# Shaping an antibody against a Streptomyces anti-sigma factor antagonist

The starting design is a 227-residue antibody Fv that finds no reliable placement on its target, an anti-sigma factor antagonist from Streptomyces. All structures and binding outcomes here come from computer prediction, with nothing measured in an assay.

Target: MSGALRVHIVEERGRLAVVAAAGDLDMSTAGDFHNAATGLIAEHPDLVVDLAGVEFCDSSGFNALLRVQRRVHEAGGRFALAAAPEPVARLLTLAGGGDDLFALYRGWEQGAEALSR

Starting design: VH: EVQLLESGPGLVKPSQTLSLTCTVSGGSISSSNVAWSWIRQHPGKGLEWIGYISYKGSTYYNPSLKSRVAMSVDTSKNQFSLTLSSVTAADTAVYYCARNAFGVFGFDIWGQGTLVTVSS VL: DIQMTQSPSSLSASVGDRVTIACRASQSFGSILNWYQQKPGKAPKLLIYAASILESGVPSRFSGSGSGTDFTLTISSVRPEDFATYFCQQITPEGITFGQGTKVDIK

The predicted pose of the binder on its target:
Amino acid sequence: MSGALRVHIVEERGRLAVVAAAGDLDMSTAGDFHNAATGLIAEHPDLVVDLAGVEFCDSSGFNALLRVQRRVHEAGGRFALAAAPEPVARLLTLAGGGDDLFALYRGWEQGAEALSR
Amino acid sequence: EVQLLESGPGLVKPSQTLSLTCTVSGGSISSSNVAWSWIRQHPGKGLEWIGYISYKGSTYYNPSLKSRVAMSVDTSKNQFSLTLSSVTAADTAVYYCARNAFGVFGFDIWGQGTLVTVSS
Amino acid sequence: DIQMTQSPSSLSASVGDRVTIACRASQSFGSILNWYQQKPGKAPKLLIYAASILESGVPSRFSGSGSGTDFTLTISSVRPEDFATYFCQQITPEGITFGQGTKVDIK
Repeated sequence: MSGALRVHIVEERGRLAVVAAAGDLDMSTAGDFHNAATGLIAEHPDLVVDLAGVEFCDSSGFNALLRVQRRVHEAGGRFALAAAPEPVARLLTLAGGGDDLFALYRGWEQGAEALSR
Repeated sequence: EVQLLESGPGLVKPSQTLSLTCTVSGGSISSSNVAWSWIRQHPGKGLEWIGYISYKGSTYYNPSLKSRVAMSVDTSKNQFSLTLSSVTAADTAVYYCARNAFGVFGFDIWGQGTLVTVSS
Repeated sequence: DIQMTQSPSSLSASVGDRVTIACRASQSFGSILNWYQQKPGKAPKLLIYAASILESGVPSRFSGSGSGTDFTLTISSVRPEDFATYFCQQITPEGITFGQGTKVDIK
């Protein structure tokens, strides 16, 4: 099944937003994800993306995550991922050379706590 | 501007160890946003990634080569190195060092390459 | 064994032609796809990363598209400096692999 991605706000408080993505993060959905996530930055420059519901993520999906991070950093915020599926987490570890490319947390609650400090 | 330059012997005898060094100039090897890589290109063939190393010494090797590969980094000399043991004629290739930039997930800076021939 | 396939292996084009090169990746979930250009006697040069993002300084006539396992590099109007060999590259948790290359020659 191609194309379906749901994005919803899990938490908003102060500088922080937590957004959850569920479904496929690919070429057909990356633009919608990017727009939804970056639409929060004006009010909530610190952003956690909860990936627990992500069933598929390819090159276009990683493209979108990189672009959102850049926009968050440009706005002076901090960016974190939570609950990344195993293939995604393993790739990010490899790509980081032993350092994390993204701040990665087991769950969105841990990410929200870290970015609230 | 960061530049990479490979150095080492161009001819290695079978069963010996191939050793190459890459010198980084115009920037520091001690960067947390990159990894330092070796890639080779066999005559008339495509590219084969050998492995990478971070400035802290964390390594990841191509599984097909990992039993014969070792990499190291010397931050004081701004260099990283490759050894490939028990070489055969199949290891004849142009060897490149390259920077893998994590912000783009790709090899954004390459050395000029050095030909290593494995021959009796 | 993780292998990528490119097609065609070679092609001939005239200046101004639209050129399309295909790459089939070995896996899609948890993977990244890049494109490189290599001219004779030179090291490869990164063109496109993460399927469709152009590297700095790369002309806009180059574009990348695709997702899953099927990816395309397009040169909208070939210029003389574009005659080269093009490689796709996949990054996975198991490692980094390259396609066998597509040579683009002048007709």

Each variant is compared with its parent, the best design so far. Antibody residues are labelled VH or VL and numbered sequentially along each chain.

## 1. What does VL p.Ile53Asn do?

Result: The variant is predicted to bind better and becomes the parent. The antibody now takes a defined position, with VL Asn53 in CDR-L2 lightly touching target Asn63. A polar amide plausibly suits that neighbor better than isoleucine, though so faint a contact hardly explains the whole change.

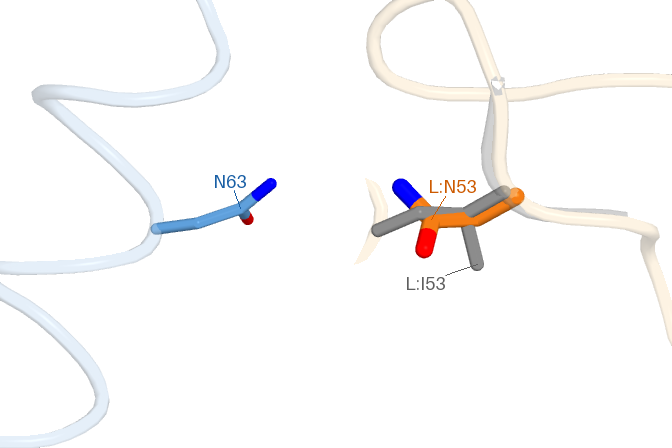
VL p.Ile53Asn near target Asn63, with the old side chain gray, the new one orange and target residues blue. Each close-up shows one of several predicted models, with close polar atoms joined by dashes; the text goes by what most predictions agree on, which may be fewer bonds.

## 2. How does VL p.Phe29Asp/p.Pro93Trp/p.Glu94Arg fare?

Result: Predicted binding is about the same, so the parent stays. In CDR-L1, VL Asp29 gives up phenylalanine's packing on target Pro87. In CDR-L3, VL Trp93 keeps proline's partners, target Pro87, Arg90 and Leu91, while the charge reversal at VL 94 removes a salt bridge to target Arg90. VH Phe105 leaves target Phe62 and Leu66, but a new backbone hydrogen bond from VH Gly103 to target Ala95 may offset the losses.

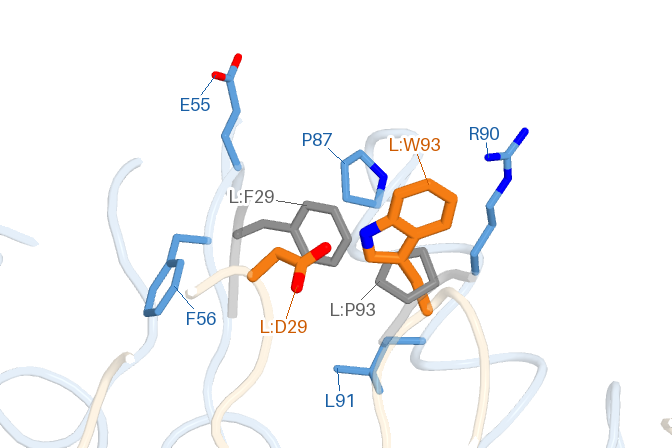
VL p.Pro93Trp and p.Phe29Asp with target Glu55, Phe56, Pro87, Arg90 and Leu91.

## 3. What happens with VH p.Ala35Ser?

Result: The modelled interface deteriorates, and the variant is dropped. VH Ala35 in CDR-H1 has no consistent target contact, yet serine leaves the antibody's placement uncertain. The contacts do not explain this; the hydroxyl might disturb the antibody's own packing.

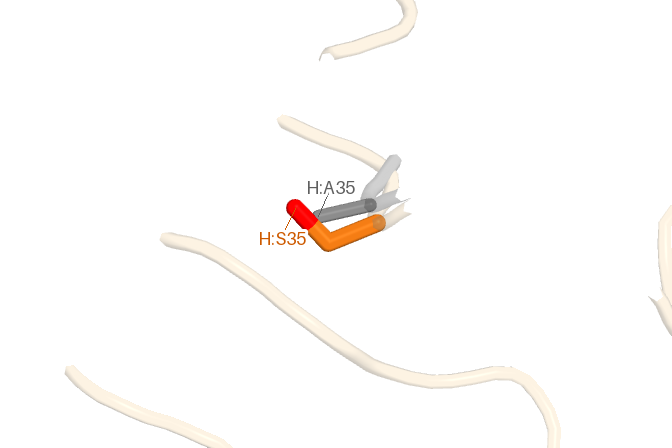
VH p.Ala35Ser, with no target residue near enough to draw.

## 4. What follows from VH p.Phe105Tyr with VL p.Gly30Asp/p.Gly95Asp?

Result: This variant is predicted to bind far worse and is discarded. It has no reliable pose. In the parent, VH Phe105 in CDR-H3 rests against target Phe62, Leu66, Ala95 and Leu101. VL Gly30 in CDR-L1 grazes target residues including Asp58 and Leu91, and VL Gly95 in CDR-L3 grazes target Leu94. Aspartates may fit poorly beside these acidic and nonpolar groups, but no single mutation can be blamed.

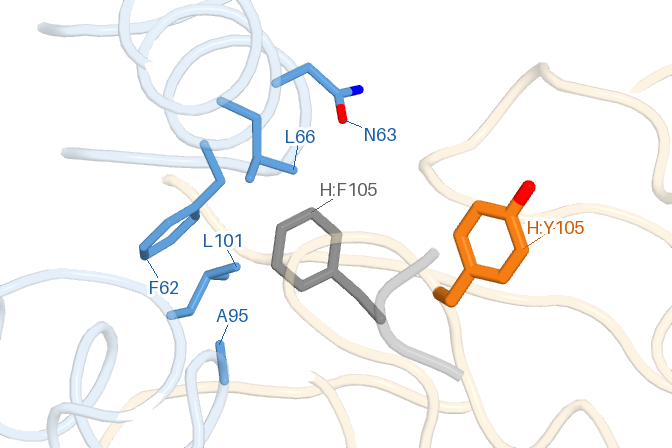
VH p.Phe105Tyr with target Phe62, Asn63, Leu66, Ala95 and Leu101.

## 5. What is the effect of VH p.Asn33Leu?

Result: The mutation is predicted to diminish binding sharply and is not kept. VH Asn33 in CDR-H1 only brushes target Asp100 and Leu101, but with leucine the complex no longer settles. A side chain unable to hydrogen-bond may be a poor neighbor for the aspartate.

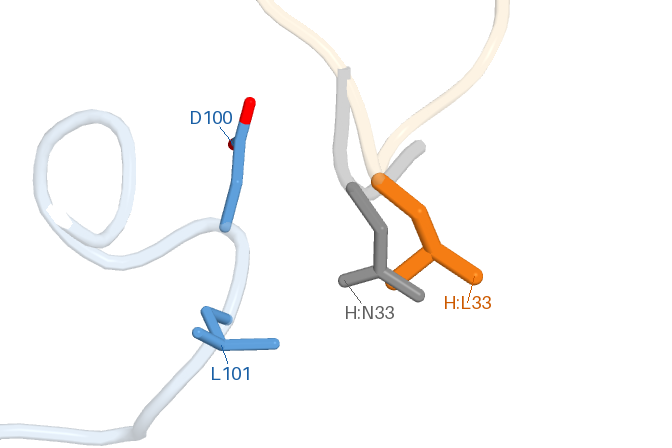
VH p.Asn33Leu with target Asp100 and Leu101.

## 6. How does VH p.Ser54Asn/p.Phe102Glu with VL p.Ile32Val compare?

Result: The modelled interface deteriorates greatly, so the parent stands. No clear pose survives. Beforehand, VH Phe102 in CDR-H3 covers target Ala95, Gly96, Gly97 and Leu101, VL Ile32 in CDR-L1 meets target Phe62, and VH Ser54 in CDR-H2 skims target Asp100. Replacing a ring with a negative charge near that aspartate could be costly, as could shortening the isoleucine; the effects are not separated.

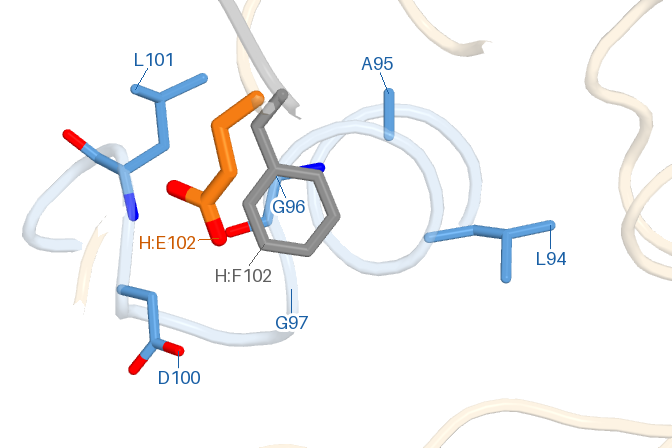
VH p.Phe102Glu with target Leu94 through Gly97, Asp100 and Leu101.

## 7. What does VH p.Tyr60Asn with VL p.Ser31Arg do?

Result: The pair is predicted to bind much worse and is set aside. The antibody's position becomes uncertain. VH Tyr60 in CDR-H2 had lain against target Thr93, Leu94, Gly97 and Gly98, hydrogen-bonding to the last one's backbone, and asparagine offers much less surface. VL Ser31 in CDR-L1 had grazed target Cys57 through Ser59, where arginine may lack room.

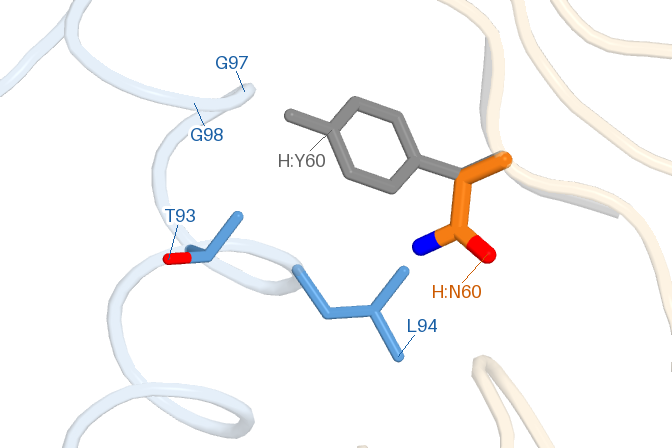
VH p.Tyr60Asn with target Thr93, Leu94, Gly97 and Gly98.

## 8. What comes of VH p.Ser58Ile with VL p.Phe29Gln?

Result: The modelled interface improves, and both mutations pass into the new parent. VH Ile58 in CDR-H2 just reaches target Gly97, where serine had no lasting contact. VL Gln29 loses phenylalanine's packing on target Pro87. Elsewhere, VH Asn33 gains a backbone hydrogen bond to target Asp100. The mutated side chains explain little, so a shift in seating may be responsible.

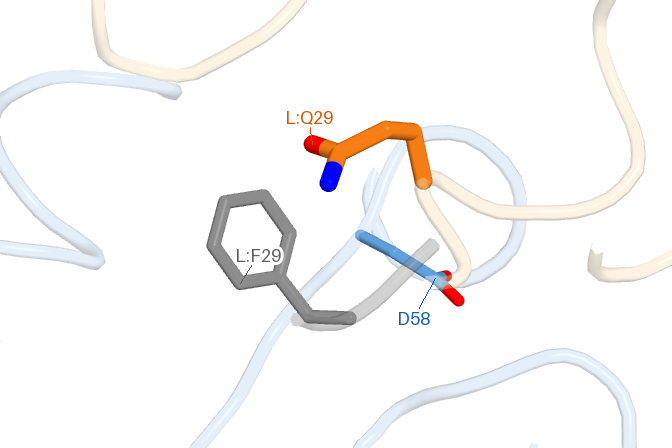
VL p.Phe29Gln near target Asp58.

## 9. What happens with VH p.Tyr60Glu/p.Ala101Ser and VL p.Gln29Phe?

Result: These mutations are predicted to diminish binding and are left behind. VH Glu60 still meets target Leu94 but loses tyrosine's packing and hydrogen bond with target Thr93, a plausible cost. The VH Asn33 bond to target Asp100 also disappears. Restored VL Phe29 merely brushes target Phe56 and Cys57, and VH 101 in CDR-H3 makes no lasting contact either way.

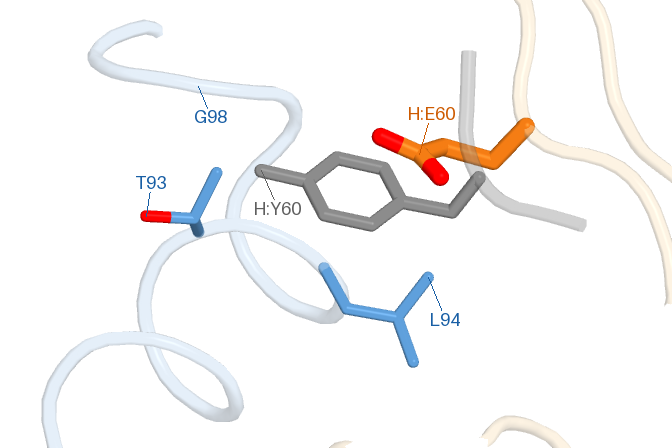
VH p.Tyr60Glu with target Thr93, Leu94 and Gly98.

## 10. How does VH p.Ser32Gly/p.Tyr60Phe/p.Phe105Tyr fare?

Result: The variant is predicted to bind worse, leaving the parent in place. VH Phe60 preserves packing on target Thr93 and Leu94 but lacks the hydroxyl to bond with Thr93. VH Tyr105 lies on target Phe62 and Leu66, whereas this parent's phenylalanine meets Ala95. VH 32 in CDR-H1 grazes target Asp100 before and after. The missing hydrogen bond is one possible cause.

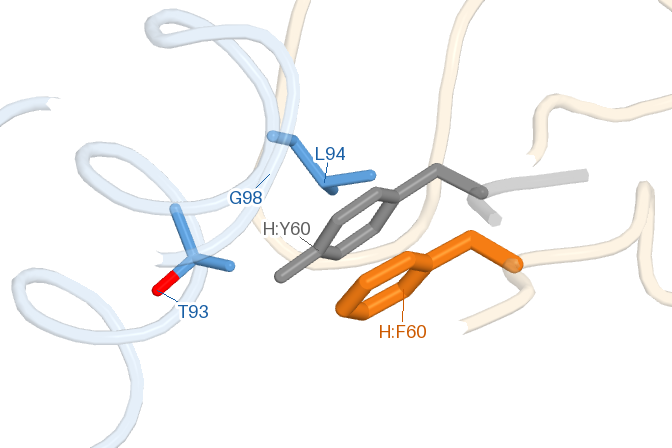
VH p.Tyr60Phe with target Thr93, Leu94 and Gly98.

## 11. What is the effect of VH p.Tyr52Phe?

Result: The modelled interface deteriorates, and tyrosine is retained. The CDR-H2 ring still packs on target Leu94 and adds Gly97, but its hydrogen bond to the Leu94 backbone is gone. VH Asn33 also loses its bond to target Asp100, and VH Phe102 leaves target Gly97 and Asp100. This lone change suggests that the hydroxyl helps position the neighboring loops.

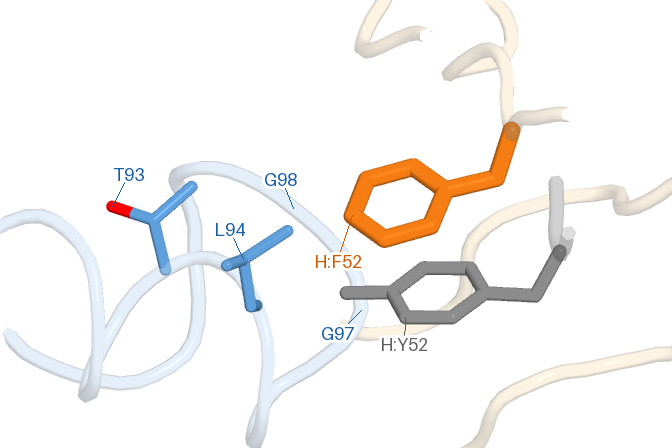
VH p.Tyr52Phe with target Thr93, Leu94, Gly97 and Gly98.

## 12. What follows from VH p.Asn100Tyr with VL p.Gln29Met/p.Gly30Ala?

Result: The combination is predicted to boost binding greatly and becomes the parent. Two positions without lasting contacts now engage. VH Tyr100 in CDR-H3 packs on target Ala95 and hydrogen-bonds to its backbone, while VL Met29 lies against target Glu55, Pro85 and Pro87. VL Ala30 packs on target Val88 and Leu91, where glycine only skimmed Asp58.

The backbones of VL Met29 and Ser31 both bond to that of target Cys57. Framework VH Trp49 gains target Leu94, VH Phe105 replaces Phe102 on target Leu101, and the VH Asn33 bond to target Asp100 is lost. Added nonpolar packing and backbone pairing probably explain the gain, though the credit cannot be divided.

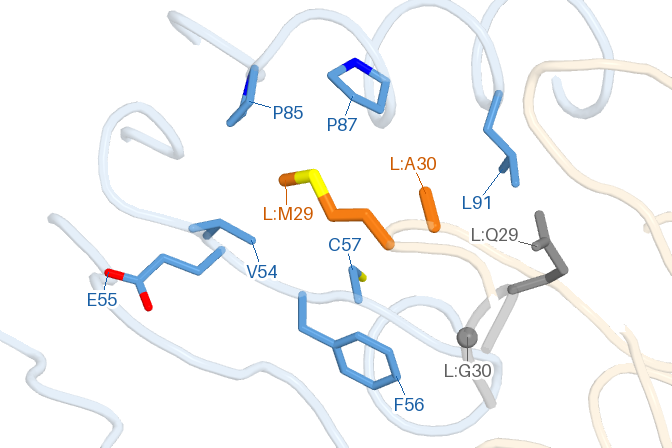
VL p.Gln29Met and p.Gly30Ala with target Val54 through Cys57, Pro85, Pro87 and Leu91.

## 13. What does VH p.Phe102His with VL p.Ala30Gly do?

Result: Predicted binding is far worse, and neither mutation is kept. The more polar VH His102 keeps target Gly96 and gains Leu101 but loses Ala95, Gly97 and Asp100. Without its methyl group, VL 30 leaves target Val88 and only grazes Leu91. The VL Ser31 bond to target Cys57 goes, along with the new contacts of VH Trp49 and Phe105. Fresh VH contacts with target Gly97 and Asp99 apparently cannot compensate.

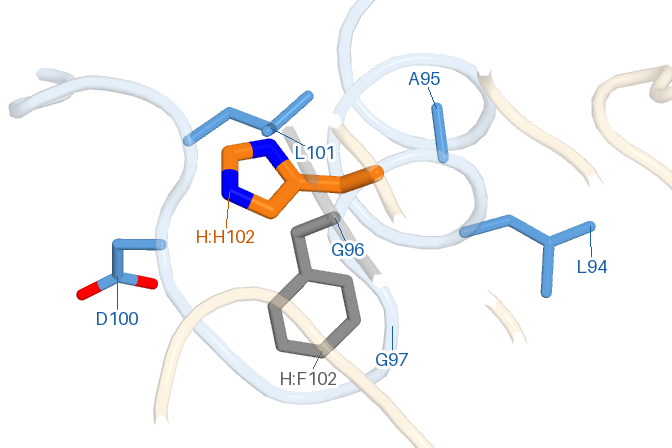
VH p.Phe102His with target Leu94 through Gly97, Asp100 and Leu101.

## 14. What happens with VL p.Ala50Ser?

Result: The modelled interface deteriorates severely, so alanine stays. VL Ala50 in CDR-L2 makes a backbone hydrogen bond to target Asn63, and the serine variant has no dependable pose. Serine has the same backbone, so that contact alone is no explanation; its hydroxyl may crowd the site.

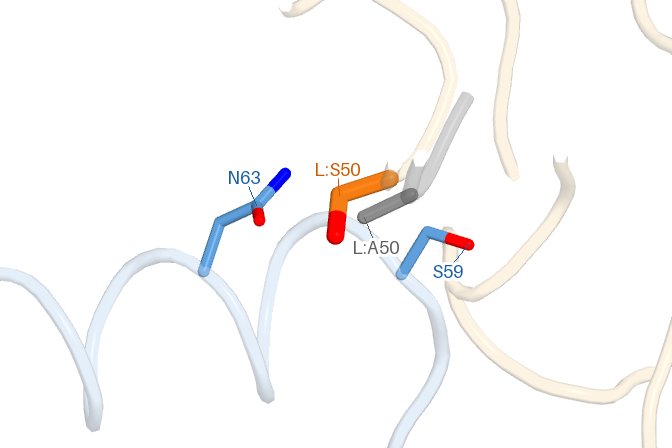
VL p.Ala50Ser with target Ser59 and Asn63.

## 15. How does VL p.Met29Leu/p.Ile91Ser compare?

Result: This pair is predicted to bind far worse and is discarded. Its placement is unresolved. Branched leucine may not follow flexible methionine's path along target Glu55, Pro85 and Pro87. In CDR-L3, small polar serine is unlikely to replace isoleucine's packing on target Leu91, Leu94 and Ala95. Either change could be responsible.

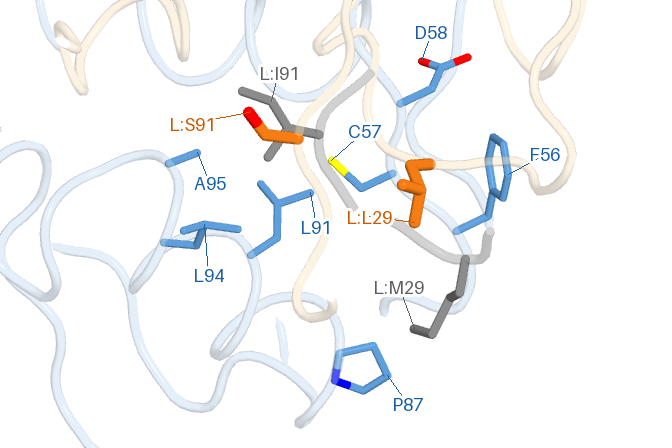
VL p.Met29Leu and p.Ile91Ser with target Phe56 through Asp58, Pro87, Leu91, Leu94 and Ala95.

## What does this target want from a binder?

Variant 12 is the best overall, with a confidently modelled interface and far better predicted binding than the start. It carries VH p.Ser58Ile/p.Asn100Tyr and VL p.Phe29Met/p.Gly30Ala/p.Ile53Asn.

Final design: VH: EVQLLESGPGLVKPSQTLSLTCTVSGGSISSSNVAWSWIRQHPGKGLEWIGYISYKGITYYNPSLKSRVAMSVDTSKNQFSLTLSSVTAADTAVYYCARYAFGVFGFDIWGQGTLVTVSS VL: DIQMTQSPSSLSASVGDRVTIACRASQSMASILNWYQQKPGKAPKLLIYAASNLESGVPSRFSGSGSGTDFTLTISSVRPEDFATYFCQQITPEGITFGQGTKVDIK

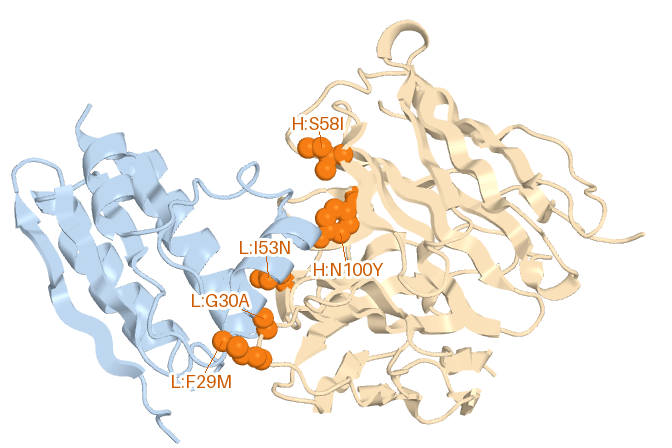
The final complex, target pale blue and antibody pale orange, with side chains that differ from the start as orange spheres.

The predictions favor nonpolar cover for the target helix running from Pro87 to Gly96, supplied by VL Met29, Ala30, Ile91 and Pro93 and VH Trp49 and Phe102. VL Ile32 and VH Phe105 cover target Phe62, with Phe105 also reaching Leu66. Tyrosines at VH 52, 60 and 100 pack along target Thr93 to Ala95, and those at 52 and 100 also hydrogen-bond to the backbone. Only the hydroxyl at VH 52 is tested alone.

Around this core, the predictions favor polar pairing: CDR-L1 backbone with target Cys57 and Ser59, and VL Asn53 and the VL Ala50 backbone with target Asn63. VL Glu94 forms a salt bridge to target Arg90, although a variant lacking it fares about as well.

They disfavor serine at VH 35 or VL 50, leucine at VH 33 and phenylalanine at VH 52. Replacing VH Tyr60, or putting polar residues at VH 102 or VL 91, also looks unfavorable, though that evidence comes only from combined mutations.